# A nanobody against a DUF1883 domain-containing protein

The target is a DUF1883 domain-containing protein, or possibly one domain of it: MSNFIHSREFLSAGDIVIVECDHQCNVRVMDDANFQDYRRGGQHRYYGGFYQRLPARIAIPHDGYWNTTIDLGGGRANIRYNIGYLKNRAA

The starting design is a nanobody (VHH) of 113 residues: EVQLVESGGGVVQPGGSLRLSCVASRITFPPEMMAWYRQTPGNQRDWLATILLSGETYYADSVKGRFTVSRDNAKNTVYLQMNSLRPEDTALYYCRDLINNYWGQGTLVTVSS

In silico complex, binder last:
């Protein structure tokens, strides 16, 4: 049983995903193809990892739709969190 | 404090090639995510290509197949090989450290007959 928080957003190269969470958690930022693999329990590529300290700040390498996930390794789904984006850094 | 310096810009005929360089100095680690942008007067800077420290690369659709980004981590240098140049590629070209948001001063590329 996999339980995760998910947000999908169009982001540009150099944007930052900012994740706040009241627990240690896994934060992953993935393109659509890798997100599909993640959902299936398969091998996938992502940016981020396990964060003992929050907020996590994850830079976006290229334009596209990006999927941010938060999970506790199958643990609780009722965490306090925020997924935000720092955009327009290219000006 | 990181410093980025672009070079290699110039005037070239349509169909020609140029190779741009971006040297990073005053660093303790090679920059993880480096990118190329270009800007025409009155417009925003357009993202062109990104290269990761791993060598993984990404390209904007407008330059895919014509431009190649590469890096030499021993020299802290990122390159942009531009082939099959068109007048529309005329612009000021910048390199950028995506994570730390440092920009170079830019190098001018003019494609004209």
């Amino acid at each position: 049983m996999s339980n995760f928080i998910h947000s999908r957003e169009f982001l540009s190269a150099g944007d930052i995903v900012i994740v706040e969470c009241d627990h240690q958690c896994n934060v992953r930022v993935m393109d659509d193809a890798n997100f599909q693999d993640y959902r299936r329990g398969g091998q996938h590529r992502y940016y981020g990892g396990f964060y003992q300290r929050l907020p996590a700040r994850i830079a976006i390498p290229h334009d596209g739709y990006w999927n941010t996930t938060i999970d506790l390794g199958g643990g609780r789904a009722n965490i306090r969190y925020n997924i935000g984006y720092l955009k327009n850094r290219a000006a | 404090e990181v410093q980025l310096v672009e070079s290699g810009g110039g005037v070239v005929q349509p169909g020609g090639s140029l190779r741009l360089s971006c040297v990073a100095s005053r660093i303790t680690f090679p920059p993880e995510m480096m990118a190329w942008y270009r800007q025409t007067p009155g417009n925003q800077r357009d993202w062109l290509a990104t290269i990761l420290l791993s060598g993984e690369t990404y390209y904007a659709d407008s330059v895919k197949g014509r431009f190649t980004v590469s890096r030499d981590n021993a020299k802290n240098t990122v390159y942009l090989q531009m082939n099959s140049l068109r007048p529309e590629d005329t612009a000021l070209y910048y390199c950028r450290d995506l994570i730390n948001n440092y920009w170079g001063q830019g190098t001018l590329v003019t494609v004209s007959s």

Residues are numbered sequentially along each chain, not by an antibody scheme. All structures here are computed, and every binding outcome is a prediction drawn from them rather than a measurement.

The nanobody sits against a surface of target loops and short stretches of strand. Its Met33, Thr50, Tyr58 and Leu98 gather around the target's Pro61. On one flank, its CDR2 reaches the target's Arg45 and Tyr47; on the other, its CDR3 meets the target's Gly14 and Arg89. The framework also takes part: Tyr37 hydrogen-bonds to the backbone of target Ala13, Trp47 rests on target Ala13, His62 and Asp63, and Trp103 lies against target Ala90.

Every edit is made in the binder. Each variant is built on, and compared with, the best design so far, called the template.

1. The variant carrying Leu98 to Asp and Asn101 to Phe is predicted to be a far worse binder than the template. Both positions lie in CDR3. Leu98 nestles against the target's Ala13, Gly14 and Pro61, with a backbone hydrogen bond to target Arg89, and Asn101 rests on that same arginine. The variant has no reliable pose. Burying a carboxylate in a nonpolar patch is usually costly, but the two edits cannot be weighed separately.

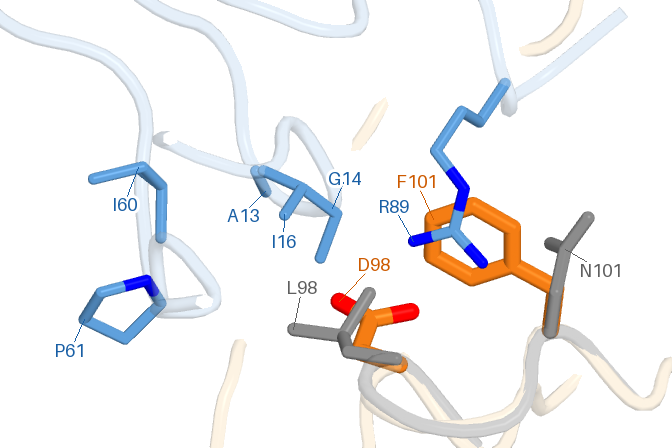
Leu98 to Asp and Asn101 to Phe are laid onto the template's pose near target Ala13, Gly14, Pro61 and Arg89, with old side chains gray, new ones orange and target residues blue. Here and below, any dashes link polar atoms that lie close in one sampled model; some don't hold up in repeat predictions, and the text doesn't count them.

2. Arg96 to Lys is expected to weaken binding greatly. This CDR3 arginine lies close to the target's Arg89, an apparently awkward meeting of like charges. Lysine keeps the charge, yet the complex can no longer be modelled with confidence. The guanidinium group may offer a shape or hydrogen-bonding pattern that a single amine cannot reproduce.

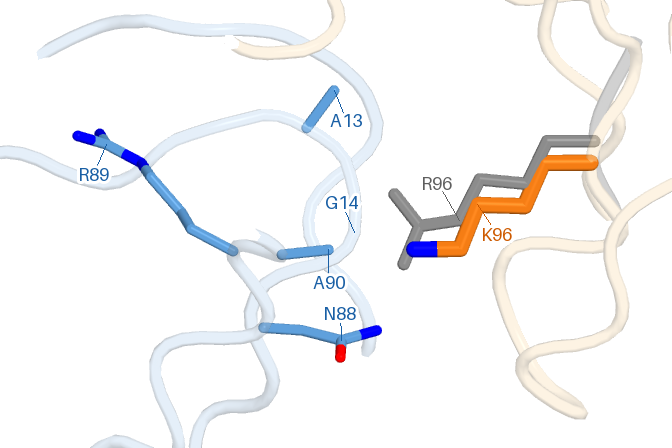
Arg96 to Lys is shown near target Asn88, Arg89 and Ala90.

3. In terms of predicted binding, Tyr58 to Glu is a large step backward. In CDR2, Tyr58 hydrogen-bonds to the target's Tyr47 and lays its ring against target Pro61 and His62. With glutamate, no dependable pose emerges. A carboxylate can accept hydrogen bonds, but it lacks the flat face that presumably suits the proline and histidine rings.

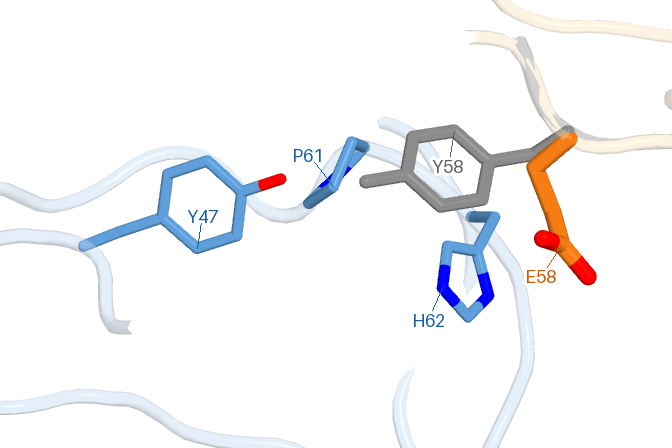
Tyr58 to Glu is laid onto the template's pose beside target Tyr47, Pro61 and His62.

4. Met33 to Leu likely disfavors complex formation, and strongly. From CDR1, the methionine reaches the target's Tyr47, Ala59 and Pro61, whereas the leucine variant finds no convincing placement. Both residues are hydrophobic, so shape is the probable difference: a slender, flexible chain can fit a space that a shorter, branched one cannot.

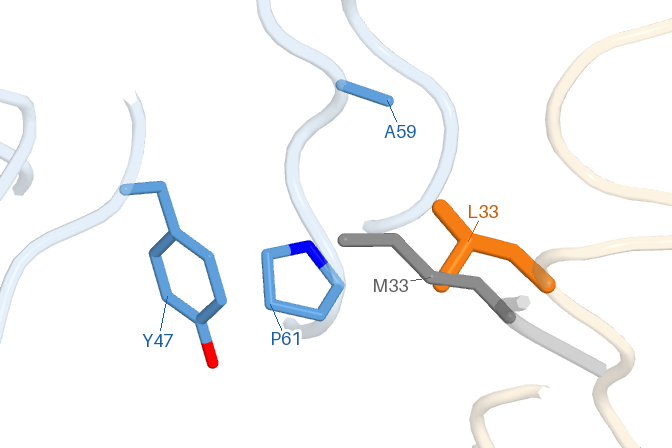
Met33 to Leu is shown among target Tyr47, Ala59 and Pro61.

5. The Leu98 to Val variant is predicted to bind the target far less well than the template does. Its pose is too uncertain to assign contacts. Valine preserves the nonpolar character of this CDR3 position, but is shorter and branches next to the backbone. Covering the target's Ala13, Gly14 and Pro61 seems to call for leucine's reach as well as its hydrophobicity.

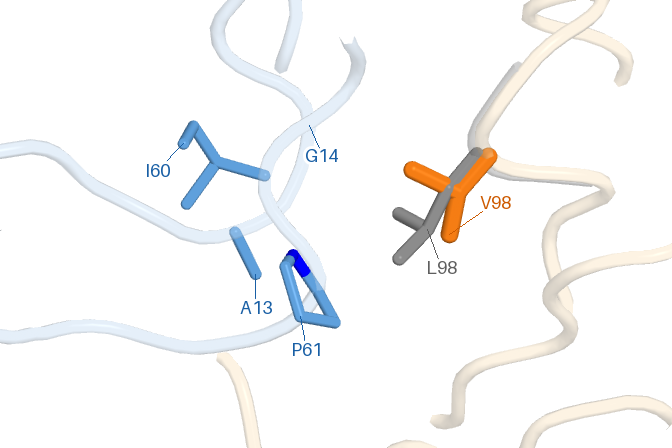
Leu98 to Val is laid onto the template's pose near target Ala13, Gly14 and Pro61.

6. Thr50 to Ala and Tyr58 to Gln together are expected to weaken binding sharply. Thr50, in CDR2, both touches the target's Pro61 and hydrogen-bonds to its backbone, while Tyr58 covers the same proline. The edits remove a hydroxyl and an aromatic ring from this small area, and no trustworthy pose remains. Either loss could be responsible.

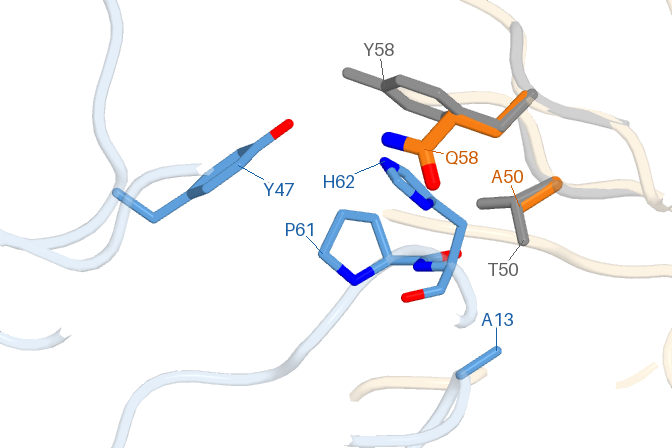
Thr50 to Ala and Tyr58 to Gln are laid onto the template's pose around target Tyr47, Pro61 and His62.

7. For predicted binding, Asn101 to Tyr is a major setback. The small CDR3 amide lies against the target's Arg89. Aromatic rings often pair well with arginine, but this variant cannot be placed reliably, perhaps because there is too little room for a ring. The result also suggests that the phenylalanine in variant 1 could have been harmful by itself.

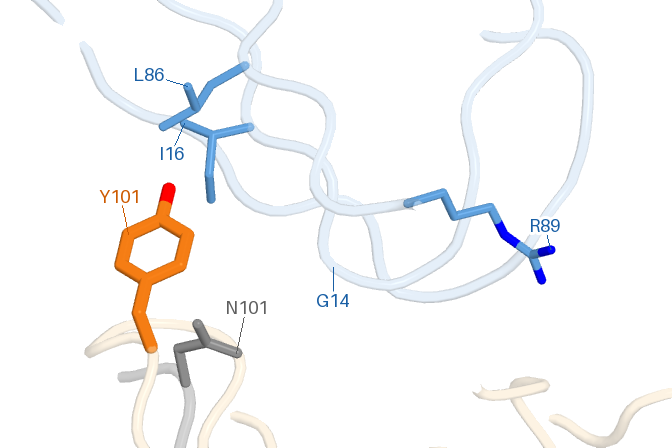
Asn101 to Tyr is shown near target Gly14, Ile16, Leu86 and Arg89.

8. Tyr58 to Ser likely disfavors complex formation to a large degree. No well-defined pose is found. Serine keeps a hydroxyl, but holds it close to the backbone, probably out of reach of the target's Tyr47, and has no ring to set against target Pro61 and His62. A hydrogen-bonding group is useful only where the side chain can deliver it.

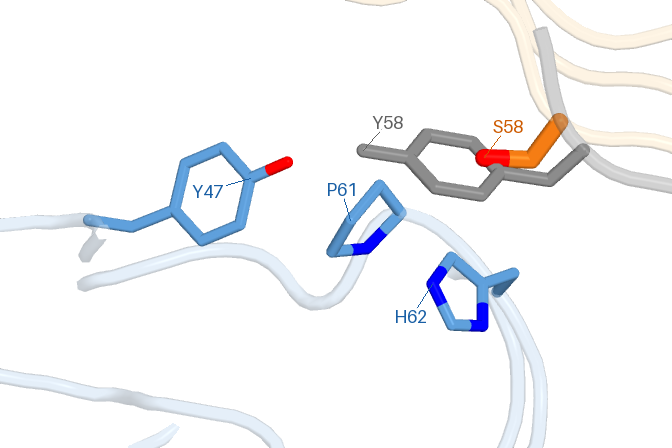
Tyr58 to Ser is shown with target Tyr47, Pro61 and His62.

9. The variant with Thr50 to Asp and Ile99 to Val is modelled as a much poorer binder than the template. Its placement on the target is unresolved. Aspartate puts a charge where threonine hydrogen-bonds to the backbone of target Pro61, and it cannot normally donate a hydrogen bond. Ile99, in CDR3, only grazes the target's Ala59 and Arg89. The aspartate is thus the more natural suspect, though neither edit is tested alone.

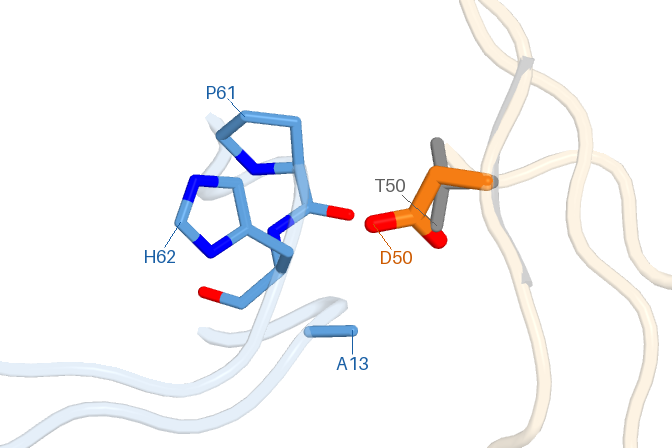
Thr50 to Asp is laid onto the template's pose near target Ala13, Pro61 and His62.

10. Arg96 to Asp is expected to impair binding severely. On paper, the edit turns repulsion from the target's Arg89 into attraction, yet the model yields no credible complex. Since lysine also fares badly here, charge alone does not explain the position, and arginine's length and shape may matter more.

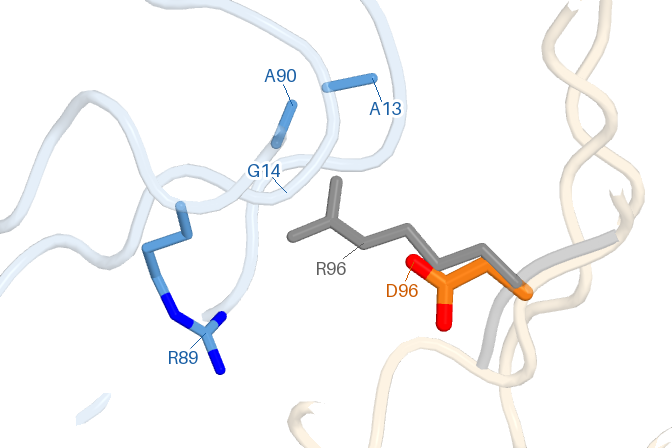
Arg96 to Asp is laid onto the template's pose near target Arg89 and Ala90.

11. In predicted binding, Asn100 to Asp is neither a gain nor a loss. Before and after the edit, this CDR3 residue merely brushes the target's Arg89. The new negative charge forms no salt bridge, which suggests that the position is too peripheral to matter much. The template keeps Asn100.

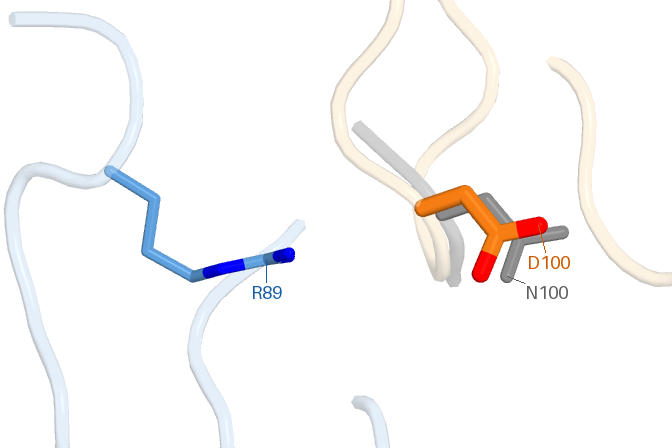
Asn100 to Asp is shown beside target Arg89.

12. Leu52 to Asp with Glu56 to His likely favors complex formation, and strongly. Both are CDR2 positions. Leu52 simply rests on the target's Tyr47, whereas Asp52 keeps that contact and adds a hydrogen bond to it. Glu56 forms a salt bridge with the target's Arg45, which His56 exchanges for a hydrogen bond and close packing. Each new side chain thus combines polar bonding with surface contact, a plausible source of the gain, although the credit cannot be divided. This variant becomes the template.

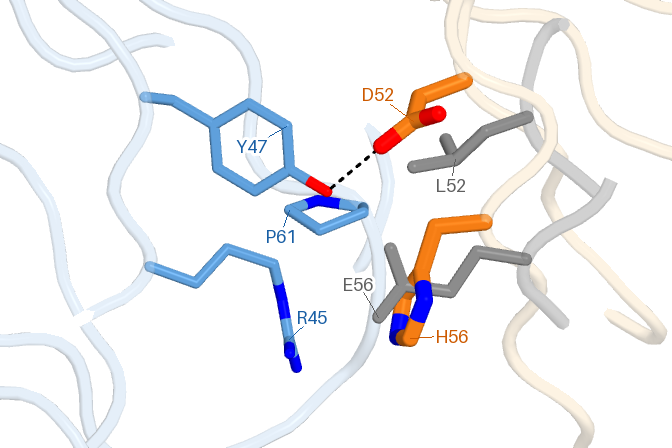
Leu52 to Asp and Glu56 to His are shown with target Arg45, Tyr47 and Pro61.

13. The Tyr58 to Pro variant is predicted to be a worse binder than the new template. Tyr58 now lies against the target's Tyr47 as well as hydrogen-bonding to it, and still covers target Pro61 and His62. Proline retains only the His62 contact, and the binder's Asp52 also stops packing on target Tyr47. The thinner coverage probably accounts for the decline.

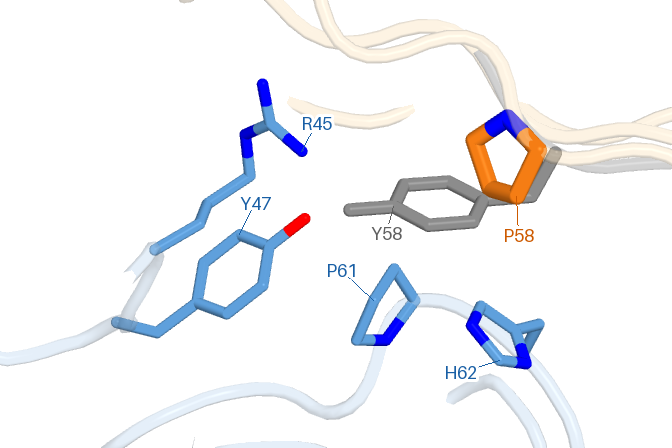
Tyr58 to Pro is shown with target Arg45, Tyr47, Pro61 and His62.

14. Tyr58 to Asp is expected to weaken binding greatly. The pose shifts, and the aspartate gives up tyrosine's contacts to lie against the target's Arg45 in a salt bridge, close to the like charge of target Asp31. Around target Pro61, the binder's Met33 loses its contact and Thr50 its hydrogen bond, while the binder's Tyr37 and Trp47 move in. The new salt bridge appears to be poor compensation for the original arrangement.

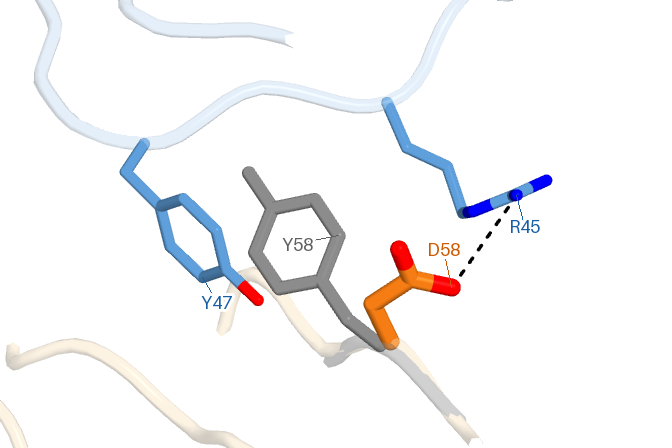
Tyr58 to Asp is shown near target Arg45 and Tyr47, with the template laid onto the variant's pose.

15. As regards predicted binding, Tyr58 to Trp is a long step backward. Tryptophan still lies against the target's Tyr47, Pro61 and His62, but its hydrogen bond goes to His62 instead of Tyr47. The binder's Asp52 again loses its packing on target Tyr47. These modest changes do not fully explain so large a drop, but they suggest that the site needs tyrosine's particular size and hydroxyl, beyond mere aromaticity.

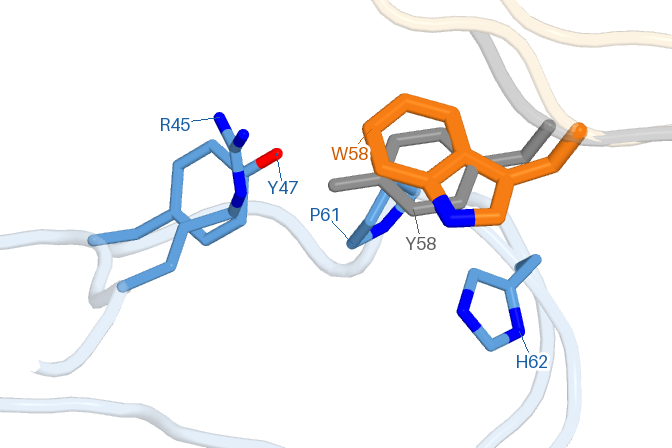
Tyr58 to Trp is shown with target Arg45, Tyr47, Pro61 and His62.

16. Asn101 to Glu likely disfavors complex formation by a wide margin. In the current template, Asn101 rests on the target's Arg89 and hydrogen-bonds to its backbone. Glutamate, though opposite in charge to that arginine, gives no reliable pose. Like the aromatic residues tried here, it is longer than asparagine, so a compact amide seems the better fit.

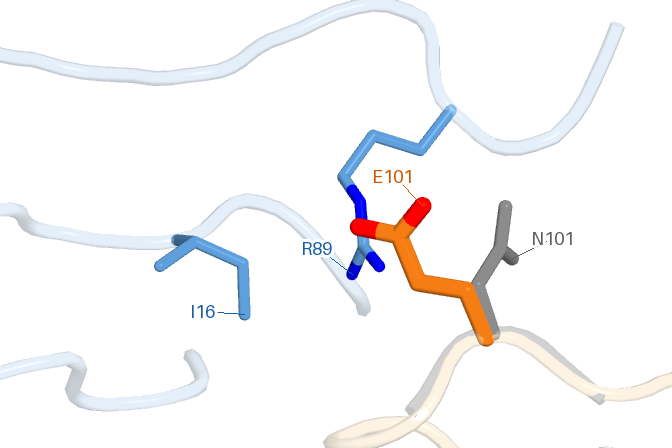
Asn101 to Glu is laid onto the template's pose near target Ile16 and Arg89.

17. The variant with His56 to Asp and Thr57 to Lys is predicted to bind less well than the template. Asp56 forms a salt bridge with the target's Arg45 in place of histidine's hydrogen bond and packing, and the binder's Asp52 no longer lies against target Tyr47. Position 57, also in CDR2, makes no lasting target contact as either residue. The result fits a preference for histidine over an acid at 56, although an indirect effect of the lysine cannot be excluded.

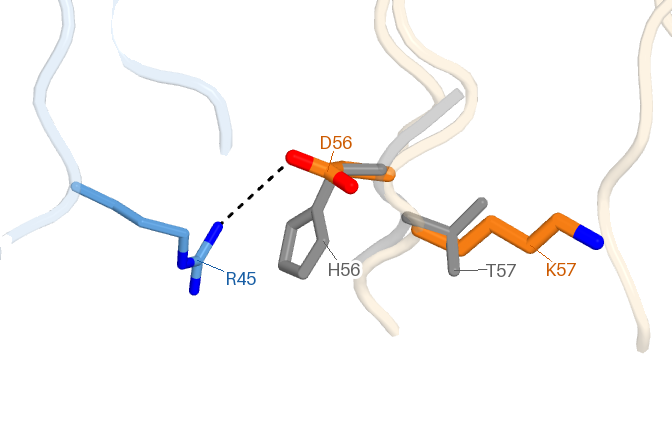
His56 to Asp and Thr57 to Lys are shown with target Arg45.

18. Arg96 to Glu is expected to reduce binding drastically. In this template, Arg96 hydrogen-bonds to the backbone of the target's Arg89 and rests on target Ala90, despite the nearby positive charge. With glutamate, the pose becomes uncertain. Taken with lysine and aspartate, the result implies that arginine's reach and hydrogen bonding outweigh any repulsion.

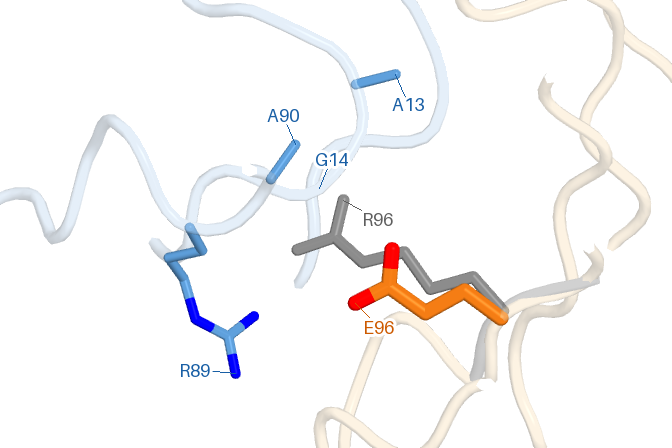
Arg96 to Glu is laid onto the template's pose near target Arg89 and Ala90.

19. In terms of predicted binding, Ile99 to Leu is an improvement over the template. Ile99 now lies against the target's Ala59 and makes a backbone hydrogen bond to target Arg89. Leu99 loses that bond but keeps the Ala59 contact and extends to target Arg57, on the same strand. Moving the branch one carbon outward apparently lets the side chain cover more of this strand. The edit is kept.

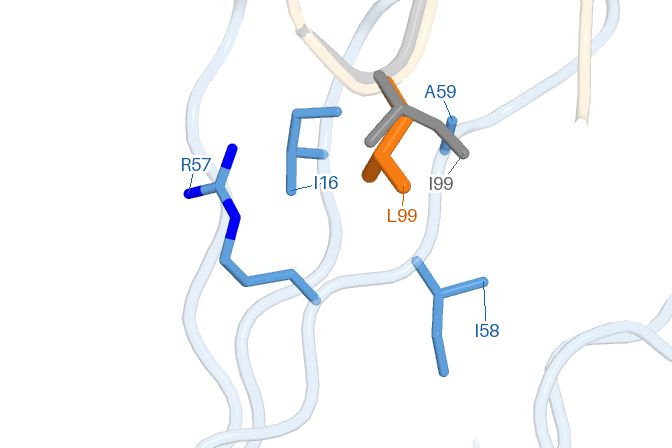
Ile99 to Leu is shown with target Ile16, Arg57, Ile58 and Ala59.

The best design overall is variant 19, which carries Leu52 to Asp, Glu56 to His and Ile99 to Leu. It has a confidently modelled interface and is predicted to bind far better than the starting design.

Its sequence is: EVQLVESGGGVVQPGGSLRLSCVASRITFPPEMMAWYRQTPGNQRDWLATIDLSGHTYYADSVKGRFTVSRDNAKNTVYLQMNSLRPEDTALYYCRDLLNNYWGQGTLVTVSS

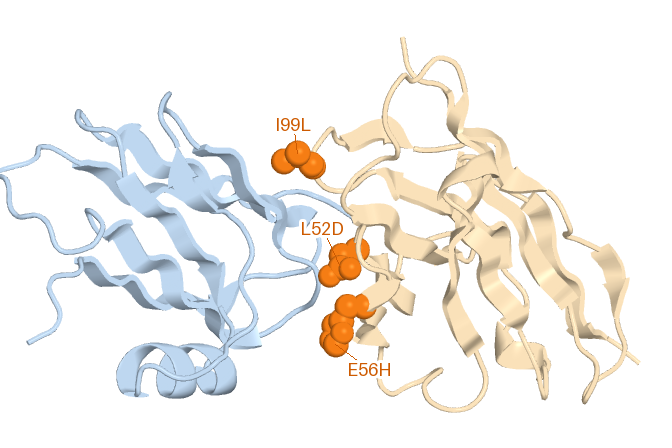
The whole final complex is shown with the target pale blue, the binder pale orange and the side chains that differ from the start as orange spheres.

The predictions favor a binder that fits closely around the target's Tyr47 and Pro61. That calls for a flexible methionine at binder position 33 and a tyrosine at 58, which supplies both a ring and a hydrogen bond. Threonine at 50 bonds to the proline's backbone, though it is never edited alone. Toward target Tyr47 and Arg45, the favored pair is aspartate at 52 and histidine at 56, which in the final model rests on the arginine without a hydrogen bond.

In CDR3, the predictions favor leucine at 98 against target Gly14, and leucine at 99 against target Arg57 and Ala59. Near target Arg89, they favor arginine at 96 and a small amide at 101, while position 100 accepts either asparagine or aspartate. The unedited framework residues Tyr37, Trp47 and Trp103 complete the interface against target Ala13, His62 and Ala90.

The predictions argue against replacing Tyr58, enlarging residue 101, or assuming that a conservative substitution is safe at 33, 96 or 98. They also argue against adding acids simply to pair with the target's arginines, since this surface appears to reward close fit and well-placed hydrogen bonds more than opposite charge.